Researcher: The site offers exposed strand backbone, with charged side chains lying beside hydrophobic ones. How can an antibody satisfy both kinds of chemistry? The target is a gamma-butyrobetaine hydroxylase-like N-terminal domain-containing protein from Lacipirellulaceae.

Target: MSIISAPRDVQALRGESVLRIVWPDREDRLAFRFARGECQCAQCVNEWTGARILDPETVPLDITIEQMELVGAYAVRIHWSDGHQSGLYTWERLRKLGEQSTSSGSAS

Starting Fv: VH: EVQLVESGGGLVQPGGSLRLSCAASGYNVDDYYMNWVRQAPGKGLEWVGWIGFYNGKTTYAADFKRRFTFSLDTSKSTAYLQMNSLRAEDTAVYYCAKNGTPLSIYLGGFDVWGQGTLVTVSS VL: DIQLTQSPSSLSASVGDRVTITCSASQDIYRYFNWYQQKPGKAPKVLIYFADRLQSGVPSRFSGSGSGTDFTLTISSLQPEDFATYYCQQYNISSSTFGQGTKVEIK

Here is the predicted structure of the unmutated complex.
């Protein structure tokens, strides 16, 4: 995977429970619950073994995003309604998740 | 049409209290923050802070955190600014304003403002 | 606390002039930066957000540039309705400050 440019926008559409990512070449839509379950921070993934600490099935069905902030030019920090805010989503990570959702046919 | 209407301004003595209202209409308030901004006569703009309708969370500029409190009546789509221990330097027009886009990483500016309500703190 | 300093404090210009207003931040704010126009007795109106994005409905003669600490508002050809006071703002949800304003007057 080469360098991924920053998206034109990342929007939390709370009414749809969808994270909308607008790239220069495409648009991806990630369900909040999916994106929350894919958090890669040390509280969600064991940094030594790579084993997932967070069970994605325990993410609330009504999870939502309360706040987002840019981290440098390469990532976004998301503040989730379950109080979790330590995870960073790099543009590369978000692009992979968008491609994964399109392949599964579970995201629109 | 999106509309914000401030009310509750008036004349108050130093040390007094006053509650301002900001009634919002014409959009889904849950997707946006409500900001408060004040402007002393002949002076520039000063941000007071914001409150989120979706969860009641607040952020205050440091100078106001002790004396000013935000609250909501979600059934009326109305935000309140409670001002206590008022001083002469609090004399200003007080605006409410909403951010311009749904929650996004690029953060819109404040795209809709109320008309303002004047608070005068004088003996 | 982030301080914003606008320059100049005021200027006089003629219709058709190119006008440039600058704003310097006391620390790096990346692109969390907006420009506003305010006419007497009116609430402010946002012109530019995220340093260089034009607000819907704002004429294309307005443009913004900059990142980090130094930001510029440009009016390419001043119109009669552009005589106003202009404010810069940093805003990142956690905090905000406004510059002191720049008054643009008719020459």
């Amino acid at each position: 995977m080469s360098i991924i440019s920053a998206p034109r926008d990342v929007q939390a559409l709370r009414g749809e429970s969808v994270l909308r990512i607008v790239w220069p070449d495409r648009e991806d839509r990630l369900a909040f619950r999916f994106a929350r379950g894919e958090c890669q921070c040390a509280q969600c993934v064991n940094e030594w073994t790579g084993a997932r600490i967070l069970d994605p099935e325990t993410v609330p069905l009504d999870i939502t995003i309360e706040q987002m902030e840019l981290v440098g030019a390469y990532a976004v920090r998301i503040h989730w309604s379950d109080g979790h805010q330590s995870g960073l989503y790099t543009w590369e990570r978000l692009r992979k998740l968008g491609e994964q959702s399109t392949s599964s046919g579970s995201a629109s | 049409e999106v509309q914000l209407v401030e009310s509750g301004g008036g004349l108050v003595q130093p040390g007094g209290s006053l509650r301002l209202s900001c009634a919002a209409s014409g959009y889904n308030v849950d997707d946006y923050y409500m900001n408060w901004v004040r402007q002393a006569p002949g002076k520039g703009l000063e941000w007071v802070g914001w409150i989120g309708f979706y969860n009641g969370k607040t952020t205050y500029a440091a100078d106001f955190k002790r004396r000013f409190t935000f609250s909501l009546d979600t059934s009326k789509s109305t935000a309140y600014l409670q001002m206590n221990s008022l001083r002469a330097e609090d004399t200003a027009v007080y605006y409410c304003a909403k951010n311009g886009t749904p929650l996004s990483i690029y953060l819109g500016g404040f795209d809709v403002w109320g008309q303002g309500t004047l608070v005068t703190v004088s003996s | 606390d982030i301080q914003l300093t606008q320059s100049p404090s005021s200027l006089s210009a003629s219709v058709g002039d190119r006008v440039t207003i600058t704003c310097s931040a006391s620390q790096d704010i990346y692109r969390y930066f907006n420009w506003y126009q305010q006419k007497p007795g009116k609430a402010p109106k946002v012109l530019i957000y995220f340093a260089d994005r034009l607000q819907s409905g704002v004429p294309s003669r307005f443009s913004g540039s900059g990142s980090g600490t130094d930001f510029t508002l440009t009016i390419s050809s001043l119109q009669p309705e552009d005589f106003a006071t202009y404010y810069c703002q940093q805003y990142n949800i956690s905090s905000s400050t406004f510059g002191q304003g720049t008054k643009v007057e008719i020459k």

Modeller: Initially, CDR-H3 pairs its backbone with target Val10 and Ala12, while CDR-H2 meets Arg14 and Glu66. All structures and binding changes here come from a computational model, not from measurement. Numbering is sequential along each chain; H: and L: mark the antibody's heavy and light chains, and unprefixed residues are the target's.

Researcher: What does H:Y54F/H:Y106H do? H:Tyr54 lies against Arg14 and Glu66. H:Tyr106 hydrogen-bonds to the Pro7 backbone and touches Arg8, Asp9 and Leu70.

Modeller: It ranks about level, so the baseline stays. H:Phe54 keeps both neighbours, while H:His106 touches only Asp9. The lost contacts apparently cost little here.

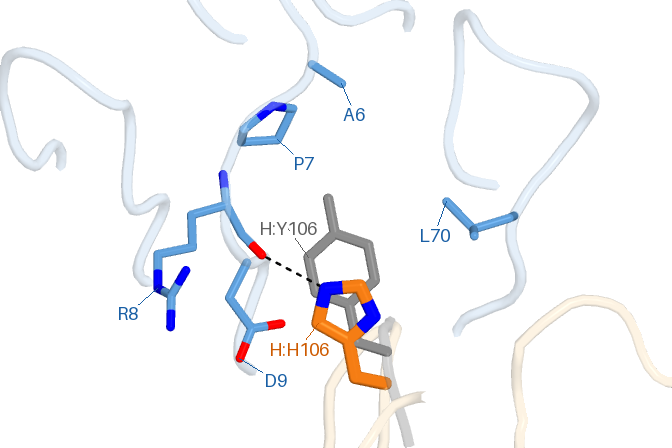
H:Y106H near Pro7, Asp9 and Leu70, with the old side chain gray, the new one orange and target residues blue. Dashes in these pictures mark polar contacts in a single prediction; the text goes by what most predictions agree on, which may be fewer bonds.

Researcher: And H:I105P/L:Y32D? H:Ile105 pairs with the Val10 backbone and nestles among Val10, Met68, Leu70, Val76 and Trp91. L:Tyr32 grazes Leu70.

Modeller: This design ranks far lower, with no reliable binding pose. Proline lacks an amide hydrogen and could disrupt the backbone pairing, though an aspartate near hydrophobic Leu70 may also hurt.

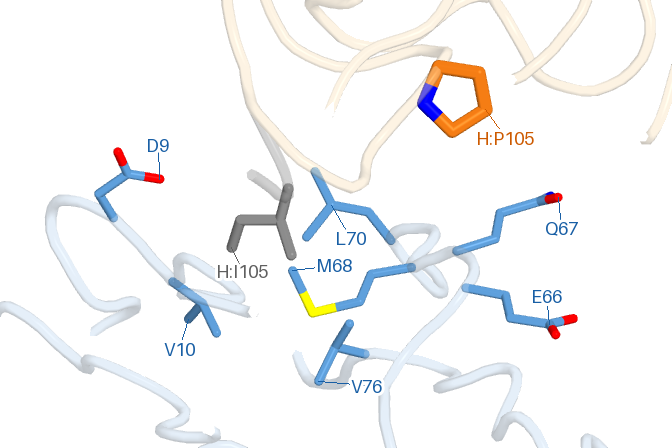
H:I105P overlaid on the earlier pose, near Val10, Met68 and Leu70.

Researcher: What about H:G52L/H:L103N? H:Gly52 has no consistent contact. H:Leu103 pairs with the Ala12 backbone and touches Ala12, Arg14, Ile65 and Gln67.

Modeller: Predicted affinity increases, and this becomes the baseline. H:Asn103 keeps the pairing and adds hydrogen bonds to Arg14 and the Ala12 backbone, which plausibly suits this polar spot. H:Leu52 makes no consistent contact either, but could act indirectly, so the credit is unresolved.

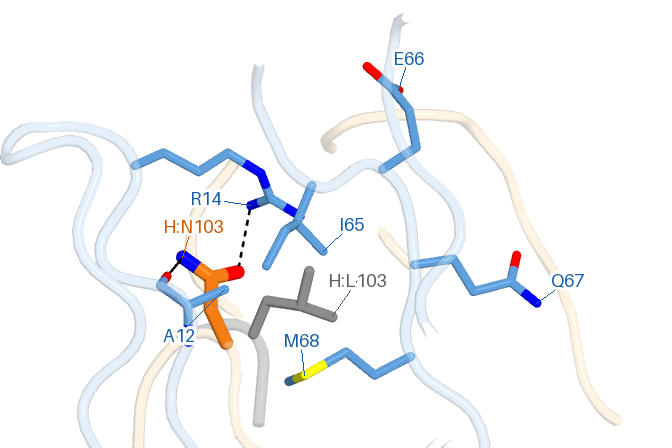
H:L103N beside Ala12, Arg14 and Gln67.

Researcher: Take H:P102N. The backbone of H:Pro102, in CDR-H3, hydrogen-bonds to Gln11.

Modeller: It is predicted to bind more weakly. H:Asn102 only brushes Gln11 and Ala12, and H:Asn103 loses its bond to Arg14. In this setting, proline may help hold the loop in position.

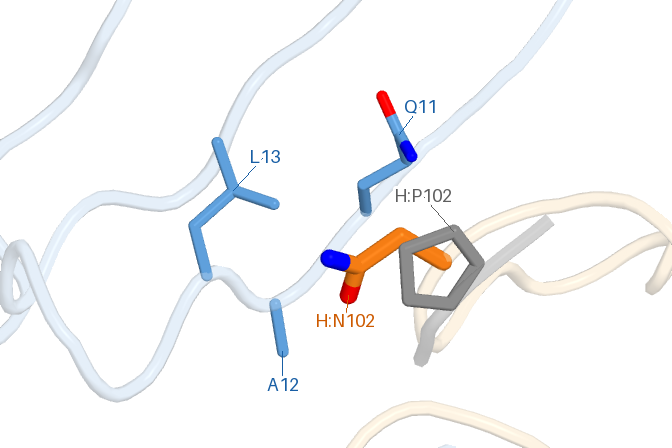
H:P102N beside Gln11, Ala12 and Leu13.

Researcher: How does H:Y54F/H:T101D fare? H:Tyr54 touches Arg14 and now hydrogen-bonds to Glu66, while H:Thr101 rests against Gln11.

Modeller: Predicted affinity decreases. H:Phe54, lacking the hydroxyl, merely grazes Thr64, and H:Asp101 brings negative charge close to Asp9. Either the lost bond or the repulsion could be responsible.

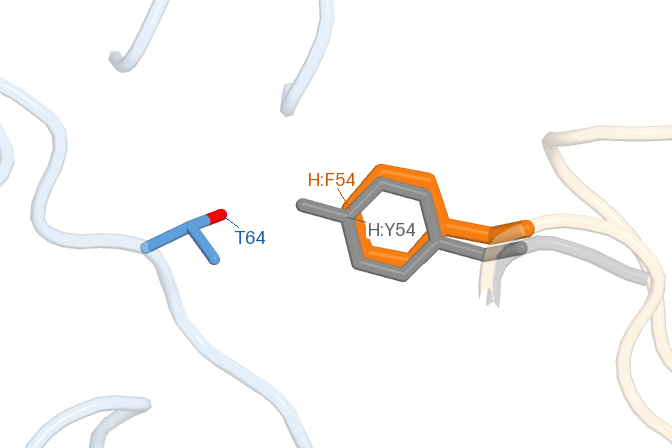
H:Y54F near Thr64, with the old binder overlaid on the new pose.

Researcher: Consider H:N103D. H:Asn103 hydrogen-bonds to Ala12 and Arg14.

Modeller: Predicted affinity is essentially unchanged, and the asparagine stays. H:Asp103 keeps the backbone pairing and forms a salt bridge with Arg14, but loses the additional bond to Ala12. Those changes may roughly cancel.

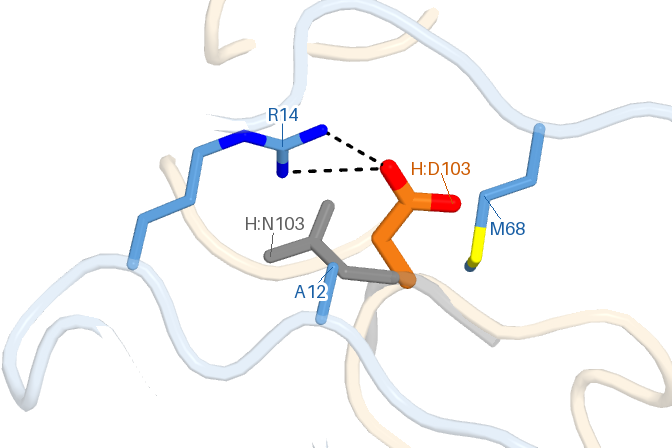
H:N103D beside Ala12 and Arg14.

Researcher: What happens with H:S104I? H:Ser104 hydrogen-bonds to Asp9 and lies against Gln11.

Modeller: It ranks far lower, and the model cannot place the antibody with confidence. Isoleucine has no hydroxyl for Asp9, and its branched bulk probably crowds the stretch where the backbones meet.

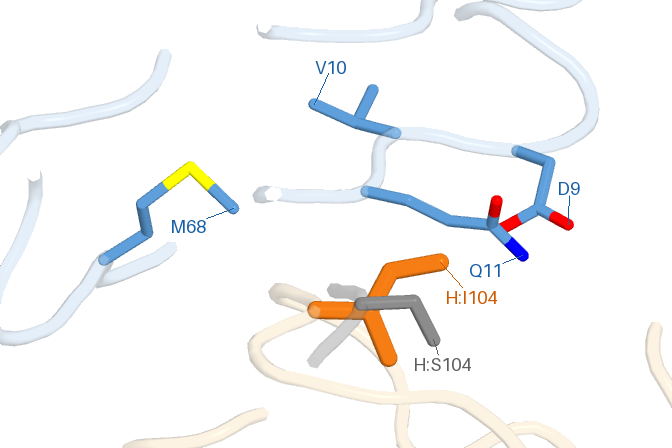
H:S104I near Asp9, Val10 and Gln11.

Researcher: And H:N55R/L:Y30W? H:Asn55 hydrogen-bonds to the Glu66 backbone. L:Tyr30 does so with Ala6, and touches Ala6 and Pro7.

Modeller: The pair is predicted to bind more weakly. H:Arg55 forms a salt bridge with Glu66, and L:Trp30 lies against Ala6, Leu70 and Ala73. These gains may not repay the loss of both original hydrogen bonds and those between the CDR-H3 backbone and Asp9.

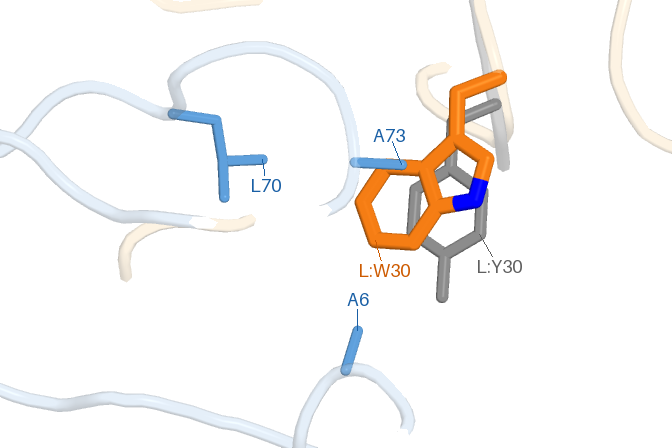
L:Y30W near Ala6, Leu70 and Ala73, with the old binder overlaid on the new pose.

Researcher: What of H:N103L/L:I93P? H:Asn103 bonds to Ala12 and Arg14, and L:Ile93 in CDR-L3 sits against Leu70.

Modeller: Predicted affinity decreases sharply, and the pose moves. H:Leu103 still pairs with Ala12 but misses Arg14, while L:Pro93 has no lasting contact. Proline may reshape CDR-L3, though this design cannot separate the mutations.

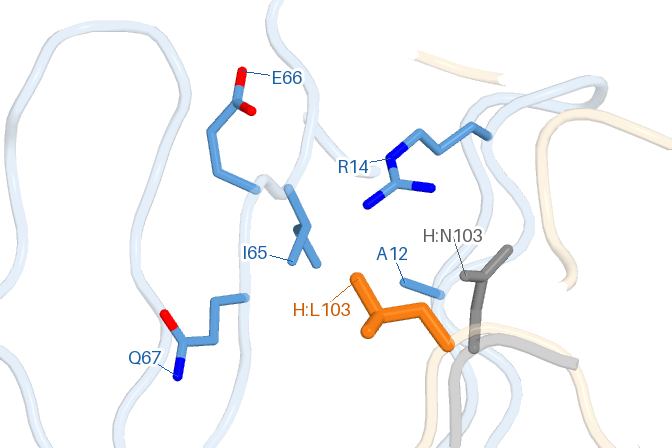
H:N103L near Ala12, Arg14 and Gln67.

Researcher: Suppose the pair is H:N103L/L:Y32L. H:Asn103 has those same bonds, and L:Tyr32 hydrogen-bonds to the Pro7 backbone.

Modeller: That ranks about the same as the baseline, which stays. H:Leu103 touches Ala12 and Arg14, and L:Leu32 meets Leu70, so packing may replace the lost hydrogen bonds. With leucine tolerated here, suspicion for the previous drop falls on L:I93P.

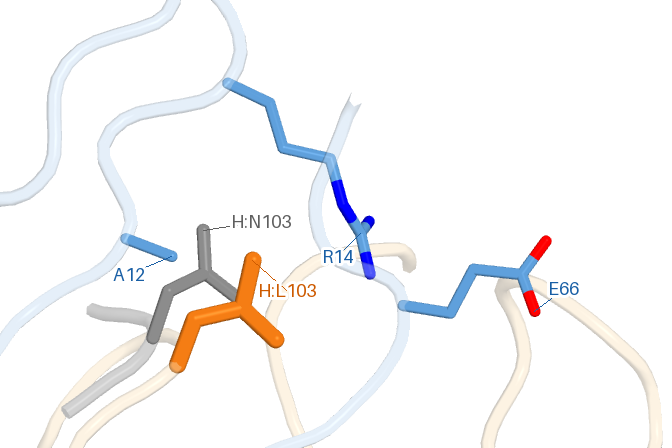
H:N103L beside Ala12, Arg14 and Glu66.

Researcher: What does H:I105A do? The H:Ile105 backbone bonds to Asp9 and Val10, and its side chain touches Val10, Met68, Leu70 and Trp91.

Modeller: It is predicted to bind more tightly and becomes the baseline. H:Ala105 keeps the Val10 pairing and touches just Met68 and Leu70. H:Tyr106 regains its bond to the Pro7 backbone, and H:Tyr33 gains one to Gln67. A smaller side chain may let the loops settle better.

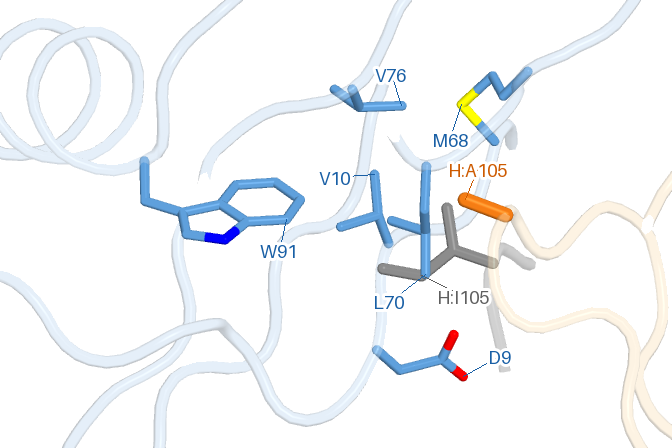
H:I105A among Val10, Met68, Leu70 and Trp91.

Researcher: How about H:Y54F/L:Y30R? H:Tyr54 rests on Arg14 and Glu66, and L:Tyr30 now lies against Gly72 and Ala73.

Modeller: This one ranks lower. H:Phe54 keeps its neighbours and adds Thr64, while L:Arg30 exchanges the ring's packing for a hydrogen bond to the Leu70 backbone. Arginine may suit that uncharged patch poorly, but neither mutation is isolated.

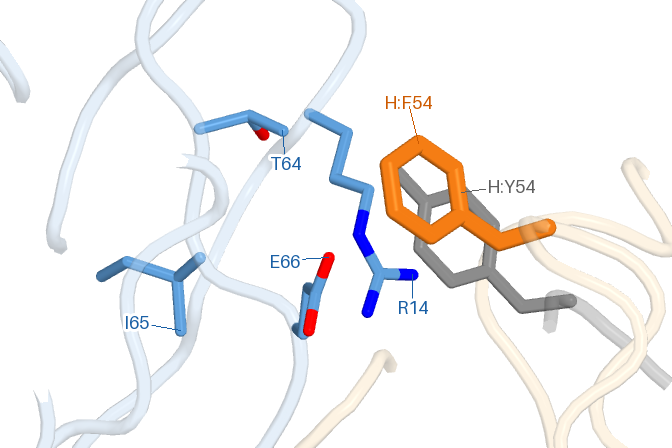
H:Y54F near Arg14, Thr64 and Glu66.

Researcher: And H:N103I/H:Y106R? H:Asn103 bonds to Ala12 and Arg14. H:Tyr106 bonds to the Pro7 backbone and covers Arg8, Asp9 and Leu70.

Modeller: It is predicted to bind far more weakly. H:Ile103 keeps the Ala12 pairing but loses the hydrogen bond to Arg14, and H:Arg106 finds no stable partner. Repulsion from Arg8 may contribute, as may a branched side chain at H:103.

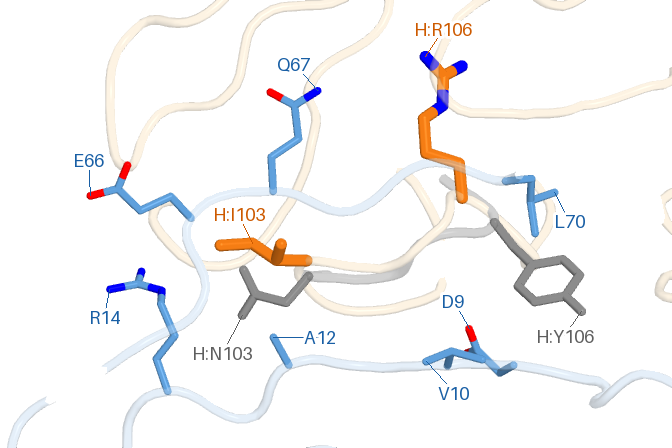
H:N103I/H:Y106R near Asp9, Ala12, Arg14 and Leu70.

Researcher: What comes of H:P102N/L:Y32N? The H:Pro102 backbone bonds to Gln11, while L:Tyr32 now touches Leu70 and bonds to its backbone.

Modeller: Predicted affinity increases, giving a new baseline. H:Asn102 keeps the Gln11 bond, and L:Asn32 only skims Leu70. L:Tyr30 reaches Leu70, H:Ser104 bonds to the Val10 backbone, and the H:Asp30 backbone bonds to Arg14. H:P102N alone ranked lower earlier, so its effect may depend on the room left by H:Ala105 or L:Asn32.

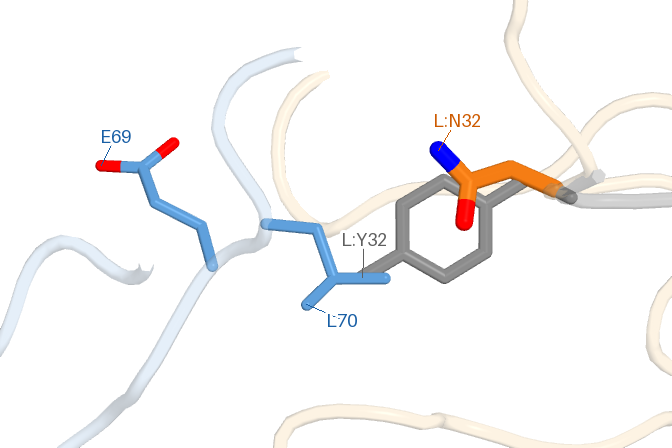
L:Y32N beside Glu69 and Leu70.

Researcher: Consider H:D30S/L:F50M. H:Asp30 has that backbone bond to Arg14, and L:Phe50 leans on Leu70.

Modeller: The ranking hardly moves, so the baseline stands. Both replacements only graze those partners, and H:Ala105 loses Leu70. The contacts do not explain why this costs so little.

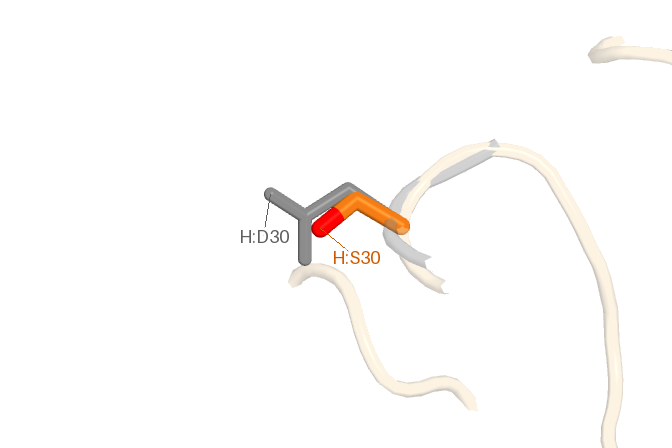
H:D30S, with no target residue close enough to draw.

Researcher: Which design is best overall?

Modeller: The one carrying H:G52L/H:P102N/H:L103N/H:I105A/L:Y32N. It ranks far higher than the start, with a confidently predicted interface.

Final Fv: VH: EVQLVESGGGLVQPGGSLRLSCAASGYNVDDYYMNWVRQAPGKGLEWVGWILFYNGKTTYAADFKRRFTFSLDTSKSTAYLQMNSLRAEDTAVYYCAKNGTNNSAYLGGFDVWGQGTLVTVSS VL: DIQLTQSPSSLSASVGDRVTITCSASQDIYRNFNWYQQKPGKAPKVLIYFADRLQSGVPSRFSGSGSGTDFTLTISSLQPEDFATYYCQQYNISSSTFGQGTKVEIK

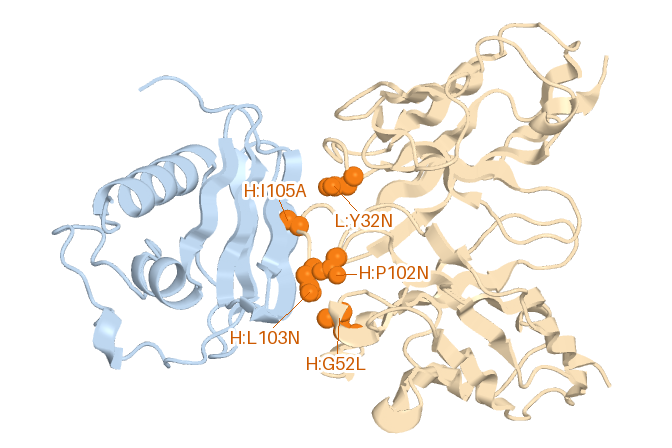
The final complex, with the target pale blue, the binder pale orange and side chains that differ from the start as orange spheres.

Researcher: So what does this target want from a binder?

Modeller: The predictions favor a CDR-H3 that pairs its backbone with Val10 and Ala12, using small side chains: serine at H:104 for Asp9, and alanine at H:105 beside Leu70. At H:103, asparagine or aspartate can engage Arg14, although leucine is tolerated in some settings. Asparagine at H:102 is favored only in combination.

Around this core, the best design has aromatic rings at H:106, L:30 and L:50 against Leu70. H:Asp31 and H:Tyr54 meet Arg14, and H:Tyr33, H:Leu52 and H:Lys57 meet Gln67.

The clearest thing to avoid is branched bulk at H:104. Paired mutations also argue, less certainly, against proline at H:105 or L:93, arginine at H:106 or L:30, and negative charge at H:101 near Asp9. An extra salt bridge or a larger hydrophobic side chain does not by itself promise higher predicted affinity.